Engineer: The target is the ascorbate-specific PTS system EIIA component from Bacillales: MTEELIKKEHVAVGVQAKDWERAIEASGSLLVKSGAVTSEYVKQMVDSVKENGPYIVIGPGMAMAHARPSEAVHTDAVSLAVLKEAVPFGNEENDPVDLVFSFSATGAESHLHLIERLSRLLLDEEKVGQLREAKSAEDVYQIIS

The starting design is an 83-residue minibinder: QKVSKKTKYLLNIILAALIVMLSQKQFEDFIIKYAGPAFDSEKEVKETLKSPNNFELIVKKLENDKEVADKVLEKMTELLAKQ

Structure prediction before any mutation:
């Protein structure tokens, strides 16, 4: 069974964010808008980085924000904000970041499934390059599909 | 021995998932038990866990110890599958 990794409504391109905190908020707000999570979840994602450092920077120019499970998560979802200008998150090897994913999961099985699929996408250097140059949410959606 | 690029991404993603799925004590106990062998001493791993950038430091240790990294991935996958 094939599942949609990232919904088109969960994609934004050309996003302007002045710092890493606004970048996470931009990515997370896509999940709030669709009802996948509440605004508290976005606050939790930012707070987690403040508390634990930039653990969400998972590769060159790529961050994957998420937070502890709570009542703030309603559905399993992934979002992507492609920043117009990359911003530093505090990870010297991988900064600056222009691909800001967020994800939410309601259970461990969906977590593993999302992680596996997302890792395959991120390992595809050609697709990652295409994501960085995408000019519309439709373009991003077609690259990921 | 260094880990593959795939293993490095999986370590990053799954460790990030564990920090939000487990209590702080459960996470620390897991890291000490399974990632600890990649550190020079138990003292070092415990000091690393207290650092504000502990996550990045843990991944760096695991990247350079394939045997430990592979076991950590196995145990993390088992733990996540039980939820």
């Amino acid at each position: 069974m094939t599942e949609e990794l990232i919904k088109k409504e969960h994609v934004a391109v050309g996003v302007q964010a002045k710092d890493w905190e606004r970048a996470i908020e931009a990515s997370g707000s896509l999940l709030v808008k669709s009802g996948a999570v509440t605004s508290e979840y976005v606050k939790q994602m930012v707070d987690s980085v403040k508390e634990n450092g930039p653990y969400i920077v998972i590769g060159p120019g790529m961050a994957m924000a998420h937070a502890r499970p709570s009542e703030a998560v309603h559905t399993d979802a992934v979002s992507l904000a492609v920043l117009k200008e990359a911003v530093p998150f505090g990870n010297e090897e991988n900064d600056p970041v222009d691909l800001v994913f967020s994800f939410s999961a309601t259970g461990a099985e969906s977590h593993l499934h999302l992680i596996e699929r997302l890792s395959r996408l991120l390992l595809d250097e050609e697709k990652v390059g295409q994501l960085r140059e995408a000019k519309s949410a439709e373009d991003v959606y077609q690259i990921i599909s | 021995q260094k880990v593959s690029k795939k293993t490095k991404y999986l370590l990053n993603i799954i460790l990030a998932a564990l920090i939000v799925m487990l209590s702080q004590k459960q996470f620390e106990d897991f890291i000490i038990k399974y990632a600890g062998p990649a550190f020079d001493s138990e003292k070092e791993v415990k000091e690393t866990l207290k650092s504000p950038n502990n996550f990045e430091l843990i991944v760096k240790k695991l990247e350079n110890d394939k045997e430990v990294a592979d076991k950590v991935l196995e145990k993390m996958t088992e733990l996540l599958a039980k939820q």

Where does it sit?

Analyst: Its first helix lies across target Tyr55, Ile58, Met64, Ile115 and Leu123 and reaches the loop from His66 to Pro69. Helix 4 approaches target Tyr55 and Glu93. All structures and outcomes here are computed estimates, not measurements.

Engineer: Binder Ile14, in helix 1, only grazes target Ile115. Is Ile14→Val deleterious to binding?

Analyst: No, it is predicted to be neutral. Valine also grazes Ile115, and binder Tyr9 picks up target Leu122. The lost methyl group probably contributes little. The starting design remains the current lead.

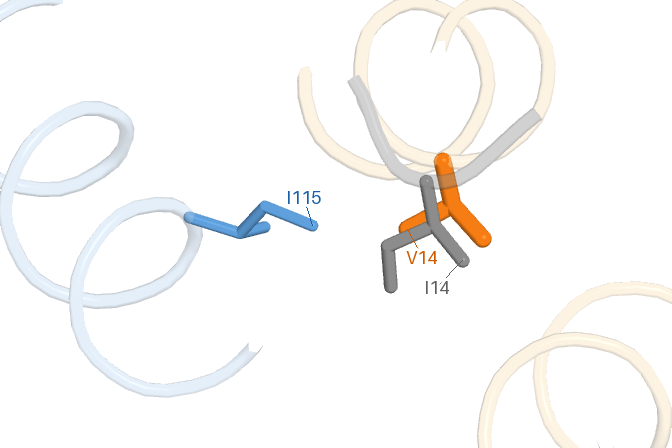
Ile14→Val beside target Ile115, with the old side chain gray, the new one orange and target residues blue. Only one of the repeated predictions is pictured each time, with dashes for its possible hydrogen bonds; the text follows the consensus of the predictions, so the two can differ.

Engineer: Its neighbor Ile13 rests against target Ile58, Met64, Ile115 and Ser119. Would Ile13→Val be a step backward?

Analyst: No, the prediction is more like standing still. Valine retains only Ile58, so the contacts don't explain the tolerance. Isoleucine stays.

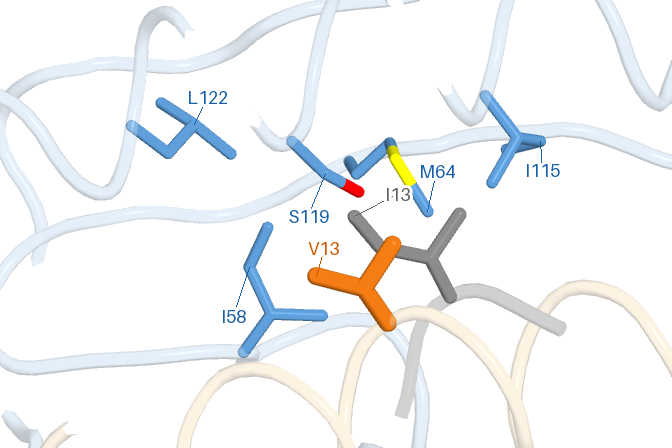
Ile13→Val among target Ile58, Met64, Ile115 and Ser119.

Engineer: Binder Asn12, in helix 1, touches target Ile58, while Lys60, in helix 4, forms a salt bridge with target Glu93. Judge Asn12→Tyr with Lys60→Tyr: does binding drop?

Analyst: No, predicted binding holds steady, and neither is kept. Tyr60 has no lasting contact, but Tyr12 touches Ile58 and hydrogen-bonds to Glu93, perhaps offsetting the lost bridge.

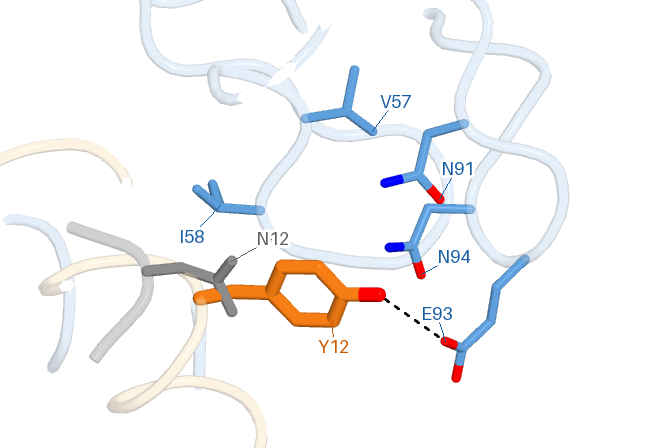
Asn12→Tyr near target Ile58 and Glu93.

Engineer: Binder Val20, in helix 1, lies against target His66, Ala67 and Arg68. Briefly: Val20→Glu and binding?

Analyst: No predicted effect, so valine stays. Glutamate touches His66 and Ala67 and hydrogen-bonds to target Tyr55, with a backbone bond to Arg68. The cost of partly burying a charge may cancel those gains.

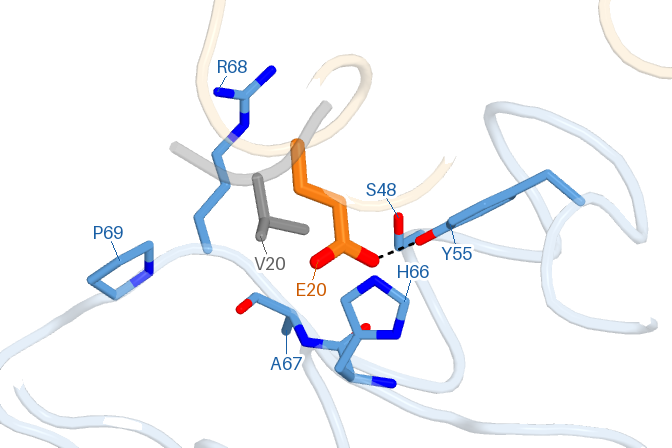
Val20→Glu near target Tyr55, His66, Ala67 and Arg68.

Engineer: Binder Asn54, in helix 4, and Leu79, in helix 5, have no lasting target contacts. I'm curious whether Asn54→Lys with Leu79→Ala binds more firmly than the current lead.

Analyst: Yes, more firmly by prediction, and this design becomes the current lead. Lys54 brushes target Asn52, while Ala79 stays clear. Binder Tyr9 gains target Leu122, and binder Asn12 gains a hydrogen bond to the target's Ile58 backbone. Helix 1 may seat better, but neither mutation can be credited alone.

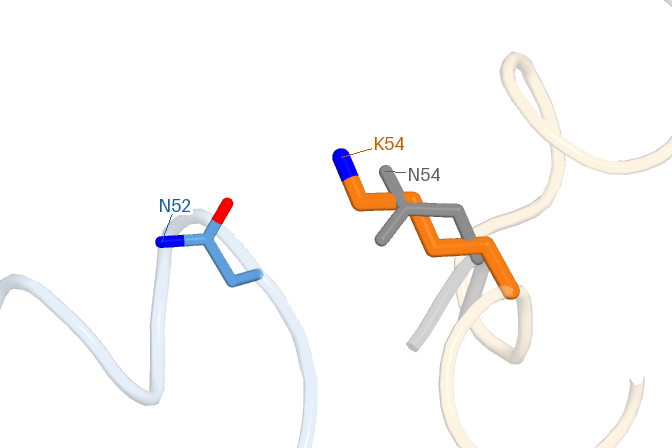
Asn54→Lys beside target Asn52.

Engineer: Binder Tyr9, in helix 1, now meets target Pro60, Met62, Leu122 and Leu123. Does Tyr9→Trp leave affinity intact?

Analyst: No, predicted affinity drops, and the mutation is set aside. Tryptophan keeps those partners and adds target Gly59, but binder Asn12 loses its bond to Ile58. The larger ring may push the helix out of position.

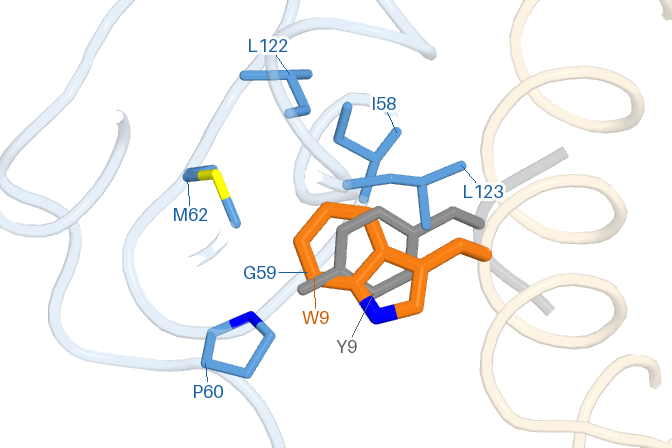
Tyr9→Trp among target Gly59, Pro60, Met62, Leu122 and Leu123.

Engineer: Asn53, in a binder loop, has no regular partner on the target. Is Asn53→Lys deleterious?

Analyst: No, it is computed to be neutral and isn't kept. Lysine finds no partner either, so its charge probably just meets solvent.

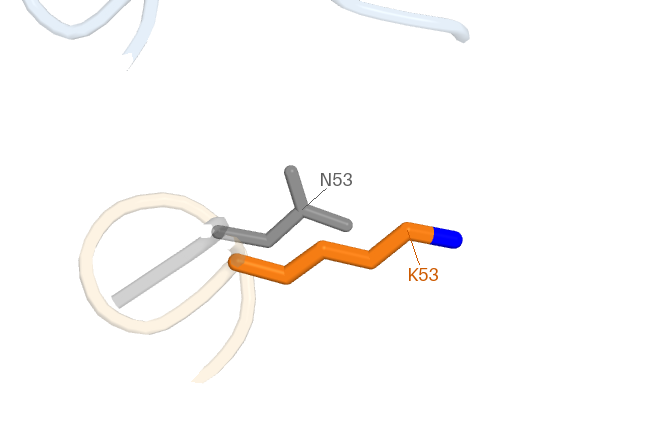
Asn53→Lys, with no target residue close enough to draw.

Engineer: Back to binder Tyr9, against target Pro60, Met62, Leu122 and Leu123. Would Tyr9→Ile be a step backward?

Analyst: No, a large predicted step forward, and it joins the current lead. Isoleucine touches only Leu123, so the contacts alone don't explain the gain. A compact hydrophobic side chain may let the helix settle better than an aromatic ring does.

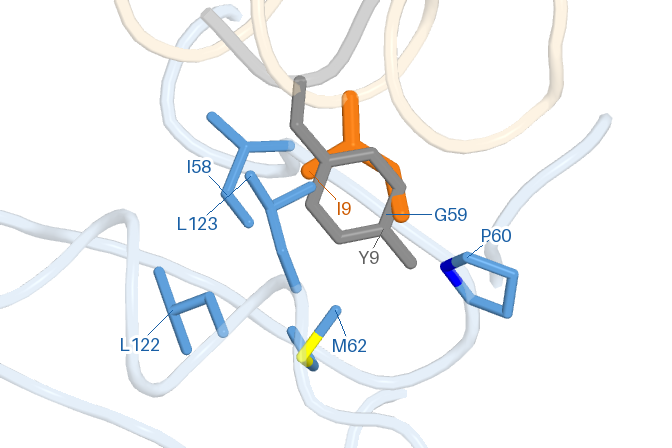
Tyr9→Ile among target Pro60, Met62, Leu122 and Leu123.

Engineer: Binder Glu56, in helix 4, touches target Asn91 and hydrogen-bonds to the backbone of target Glu92. Judge Glu56→Gln: does binding drop?

Analyst: No, modelled binding holds steady. Glutamine keeps Asn91 and bonds to the backbone of target Gly90 instead, apparently an even trade. Glutamate stays.

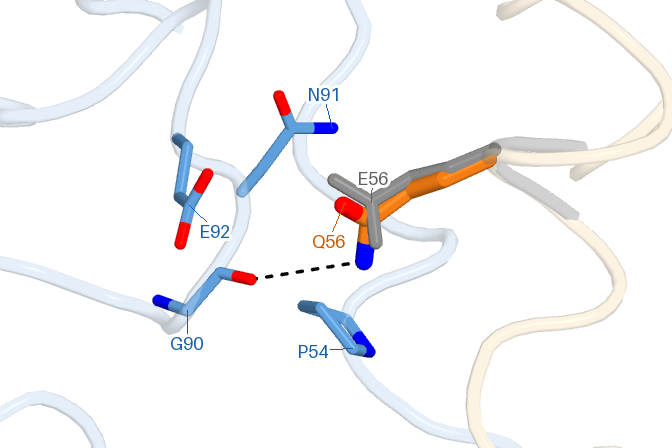
Glu56→Gln near target Gly90, Asn91 and Glu92.

Engineer: Binder Asn12 leans on target Ile58 and hydrogen-bonds to its backbone. Briefly: Asn12→Tyr alone, and binding?

Analyst: No effect is predicted, so asparagine stays. Tyrosine still touches Ile58 but bonds to target Glu93, and binder Glu56 gains a bond to that residue's backbone. The new polar links may replace the old one.

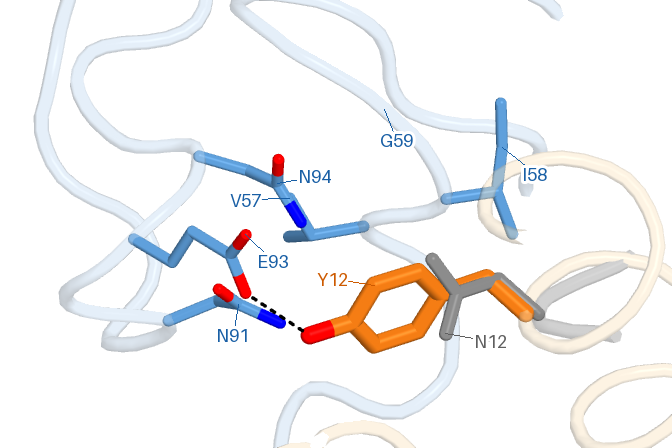
Asn12→Tyr near target Ile58, Gly59 and Glu93.

Engineer: Binder Val20 now touches target Tyr55, His66, Ala67 and Arg68, with a backbone bond to Arg68. I'd appreciate your insight: does Val20→His hold the target more firmly?

Analyst: No, just as firmly in the prediction, and it isn't adopted. Histidine keeps those contacts and adds hydrogen bonds to Tyr55 and the His66 backbone. Binder Ala16, Ile19 and Leu22 gain backbone bonds to that loop, while Met21 loses one. The new bonds may only repay those given up with water.

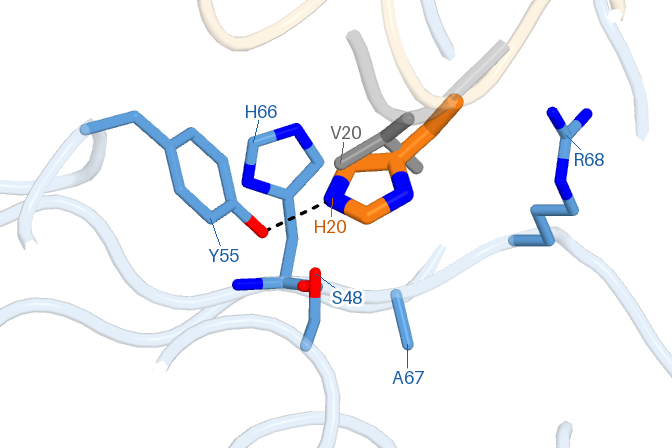
Val20→His near target Tyr55, His66, Ala67 and Arg68.

Engineer: Binder Asn12 still has its contact and hydrogen bond with target Ile58. Does Asn12→Ile leave affinity intact?

Analyst: No, predicted affinity drops sharply, so the current lead stands. Isoleucine touches Ile58, but its side chain cannot hydrogen-bond, and binder Glu56 loses its bond to target Glu92. Since asparagine and tyrosine both serve, this position seems to need a polar link.

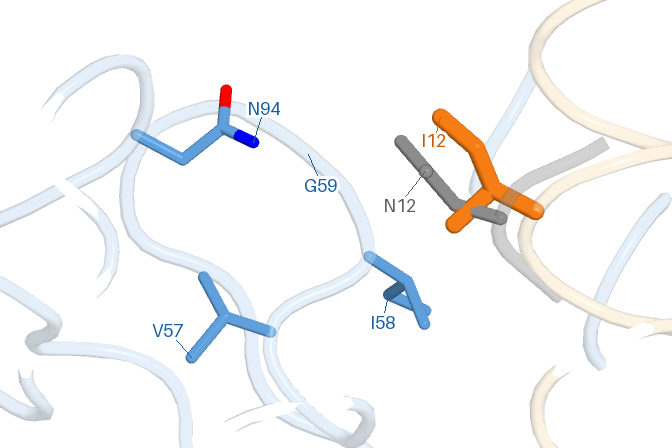
Asn12→Ile near target Val57, Ile58 and Gly59.

Engineer: Binder Lys6 and Ile9, in helix 1, both rest on target Leu123. Is Lys6→Arg with Ile9→Ala deleterious?

Analyst: Yes, strongly so by prediction, and neither is kept. Arg6 retains Leu123, but Ala9 only skims it and target Ile58. Binder Asn12 loses its Ile58 bond and Ile13 loses target Ile115, though binder Leu22 gains a backbone bond to target Arg68. Alanine may be too small, but arginine could share the blame.

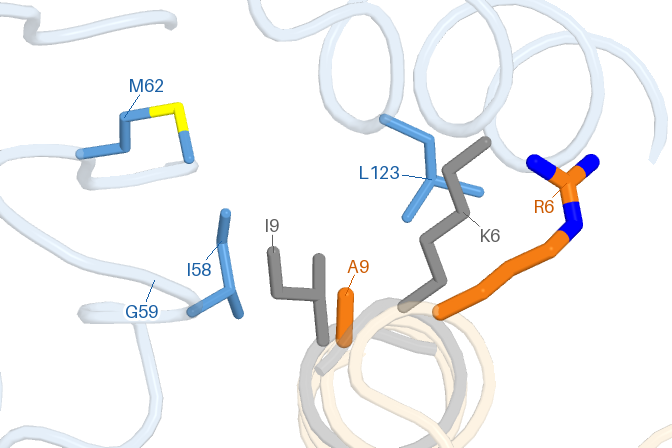
Ile9→Ala and Lys6→Arg near target Ile58, Met62 and Leu123.

Engineer: In binder helix 4, Lys54 brushes target Asn52, and Glu63 sits near the like-charged target Glu93. Would Lys54→Thr with Glu63→Asn be a step backward?

Analyst: Yes, predicted binding worsens greatly, and both are dropped. Neither new residue holds a contact, and binder Glu56 loses target Asn91 and its bond to Glu92. A shift of helix 4 may outweigh any relief of repulsion, though either mutation could be responsible.

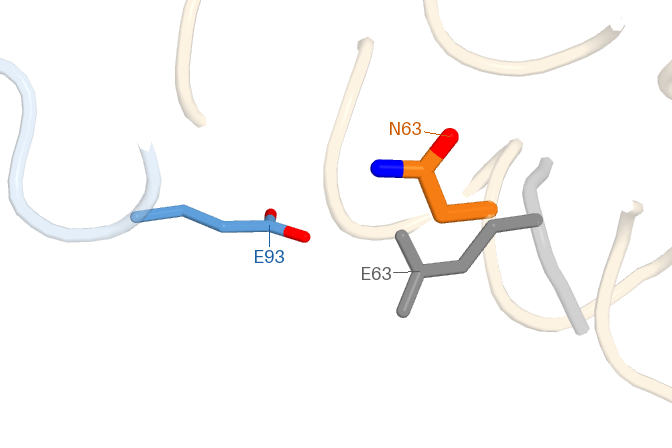
Glu63→Asn beside target Glu93.

Engineer: Judge Lys54→Leu, at that same light contact with target Asn52: does binding drop?

Analyst: Yes, computed binding drops, so lysine stays. Leucine makes no lasting contact. Lysine's long reach and positive charge probably suit this polar edge better.

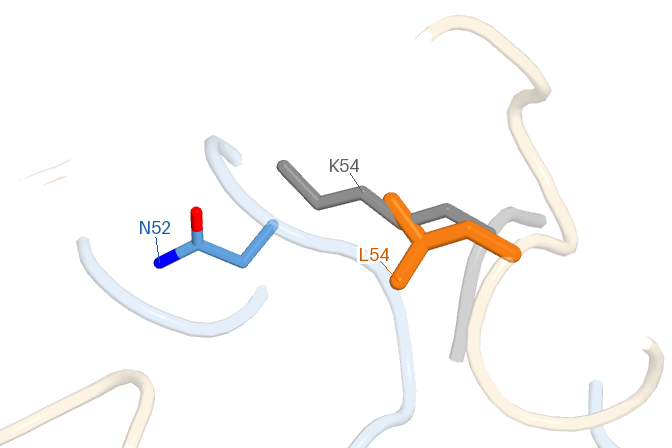
Lys54→Leu beside target Asn52.

Engineer: Binder Phe55, in helix 4, lies against target Tyr55. Briefly: Phe55→Ala and binding?

Analyst: It improves predicted binding and joins the current lead. Alanine still touches Tyr55. Binder Lys54 now hydrogen-bonds to target Asn52, and binder Glu56 to the backbone of target Glu93, despite nearing the negative Glu92. Removing the ring may let helix 4 come closer.

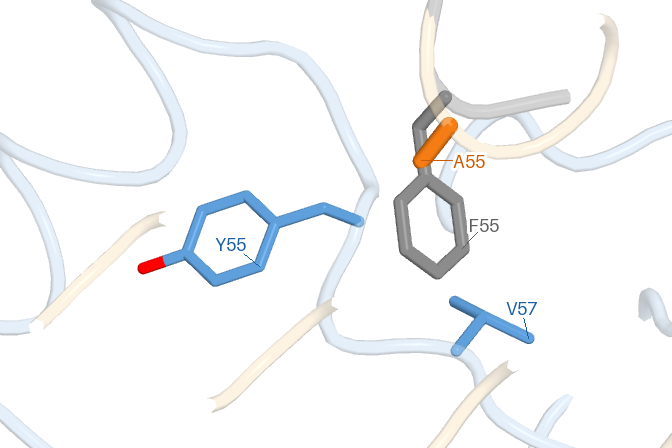
Phe55→Ala beside target Tyr55 and Val57.

Engineer: Which design is best overall?

Analyst: The one carrying Tyr9→Ile, Asn54→Lys, Phe55→Ala and Leu79→Ala, predicted to bind far better than the start: QKVSKKTKILLNIILAALIVMLSQKQFEDFIIKYAGPAFDSEKEVKETLKSPNKAELIVKKLENDKEVADKVLEKMTEALAKQ

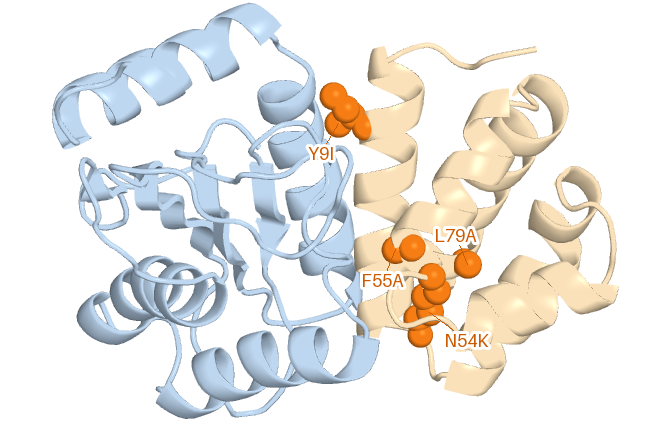
The final complex, target pale blue and binder pale orange, with side chains that differ from the start as orange spheres.

Engineer: What does this target want from a binder?

Analyst: The predictions favor a largely hydrophobic face on helix 1, with Ile9 on target Leu123, Ile13 among target Ile58, Met64 and Ile115, and Val20 and Met21 along the loop around target Arg68. Binder position 9 does best with a medium aliphatic side chain, and position 12 with one that can hydrogen-bond. Valine is tolerated at 13 and 14, while extra hydrogen bonds at 20 bring no gain.

On helix 4, they favor lysine at 54 reaching target Asn52, a small residue at 55 against target Tyr55, and glutamate or glutamine at 56 bonding to the target backbone near Asn91. They argue against aromatic rings at 9 and 55, purely hydrophobic side chains at 12 and 54 and, less certainly, alanine at 9.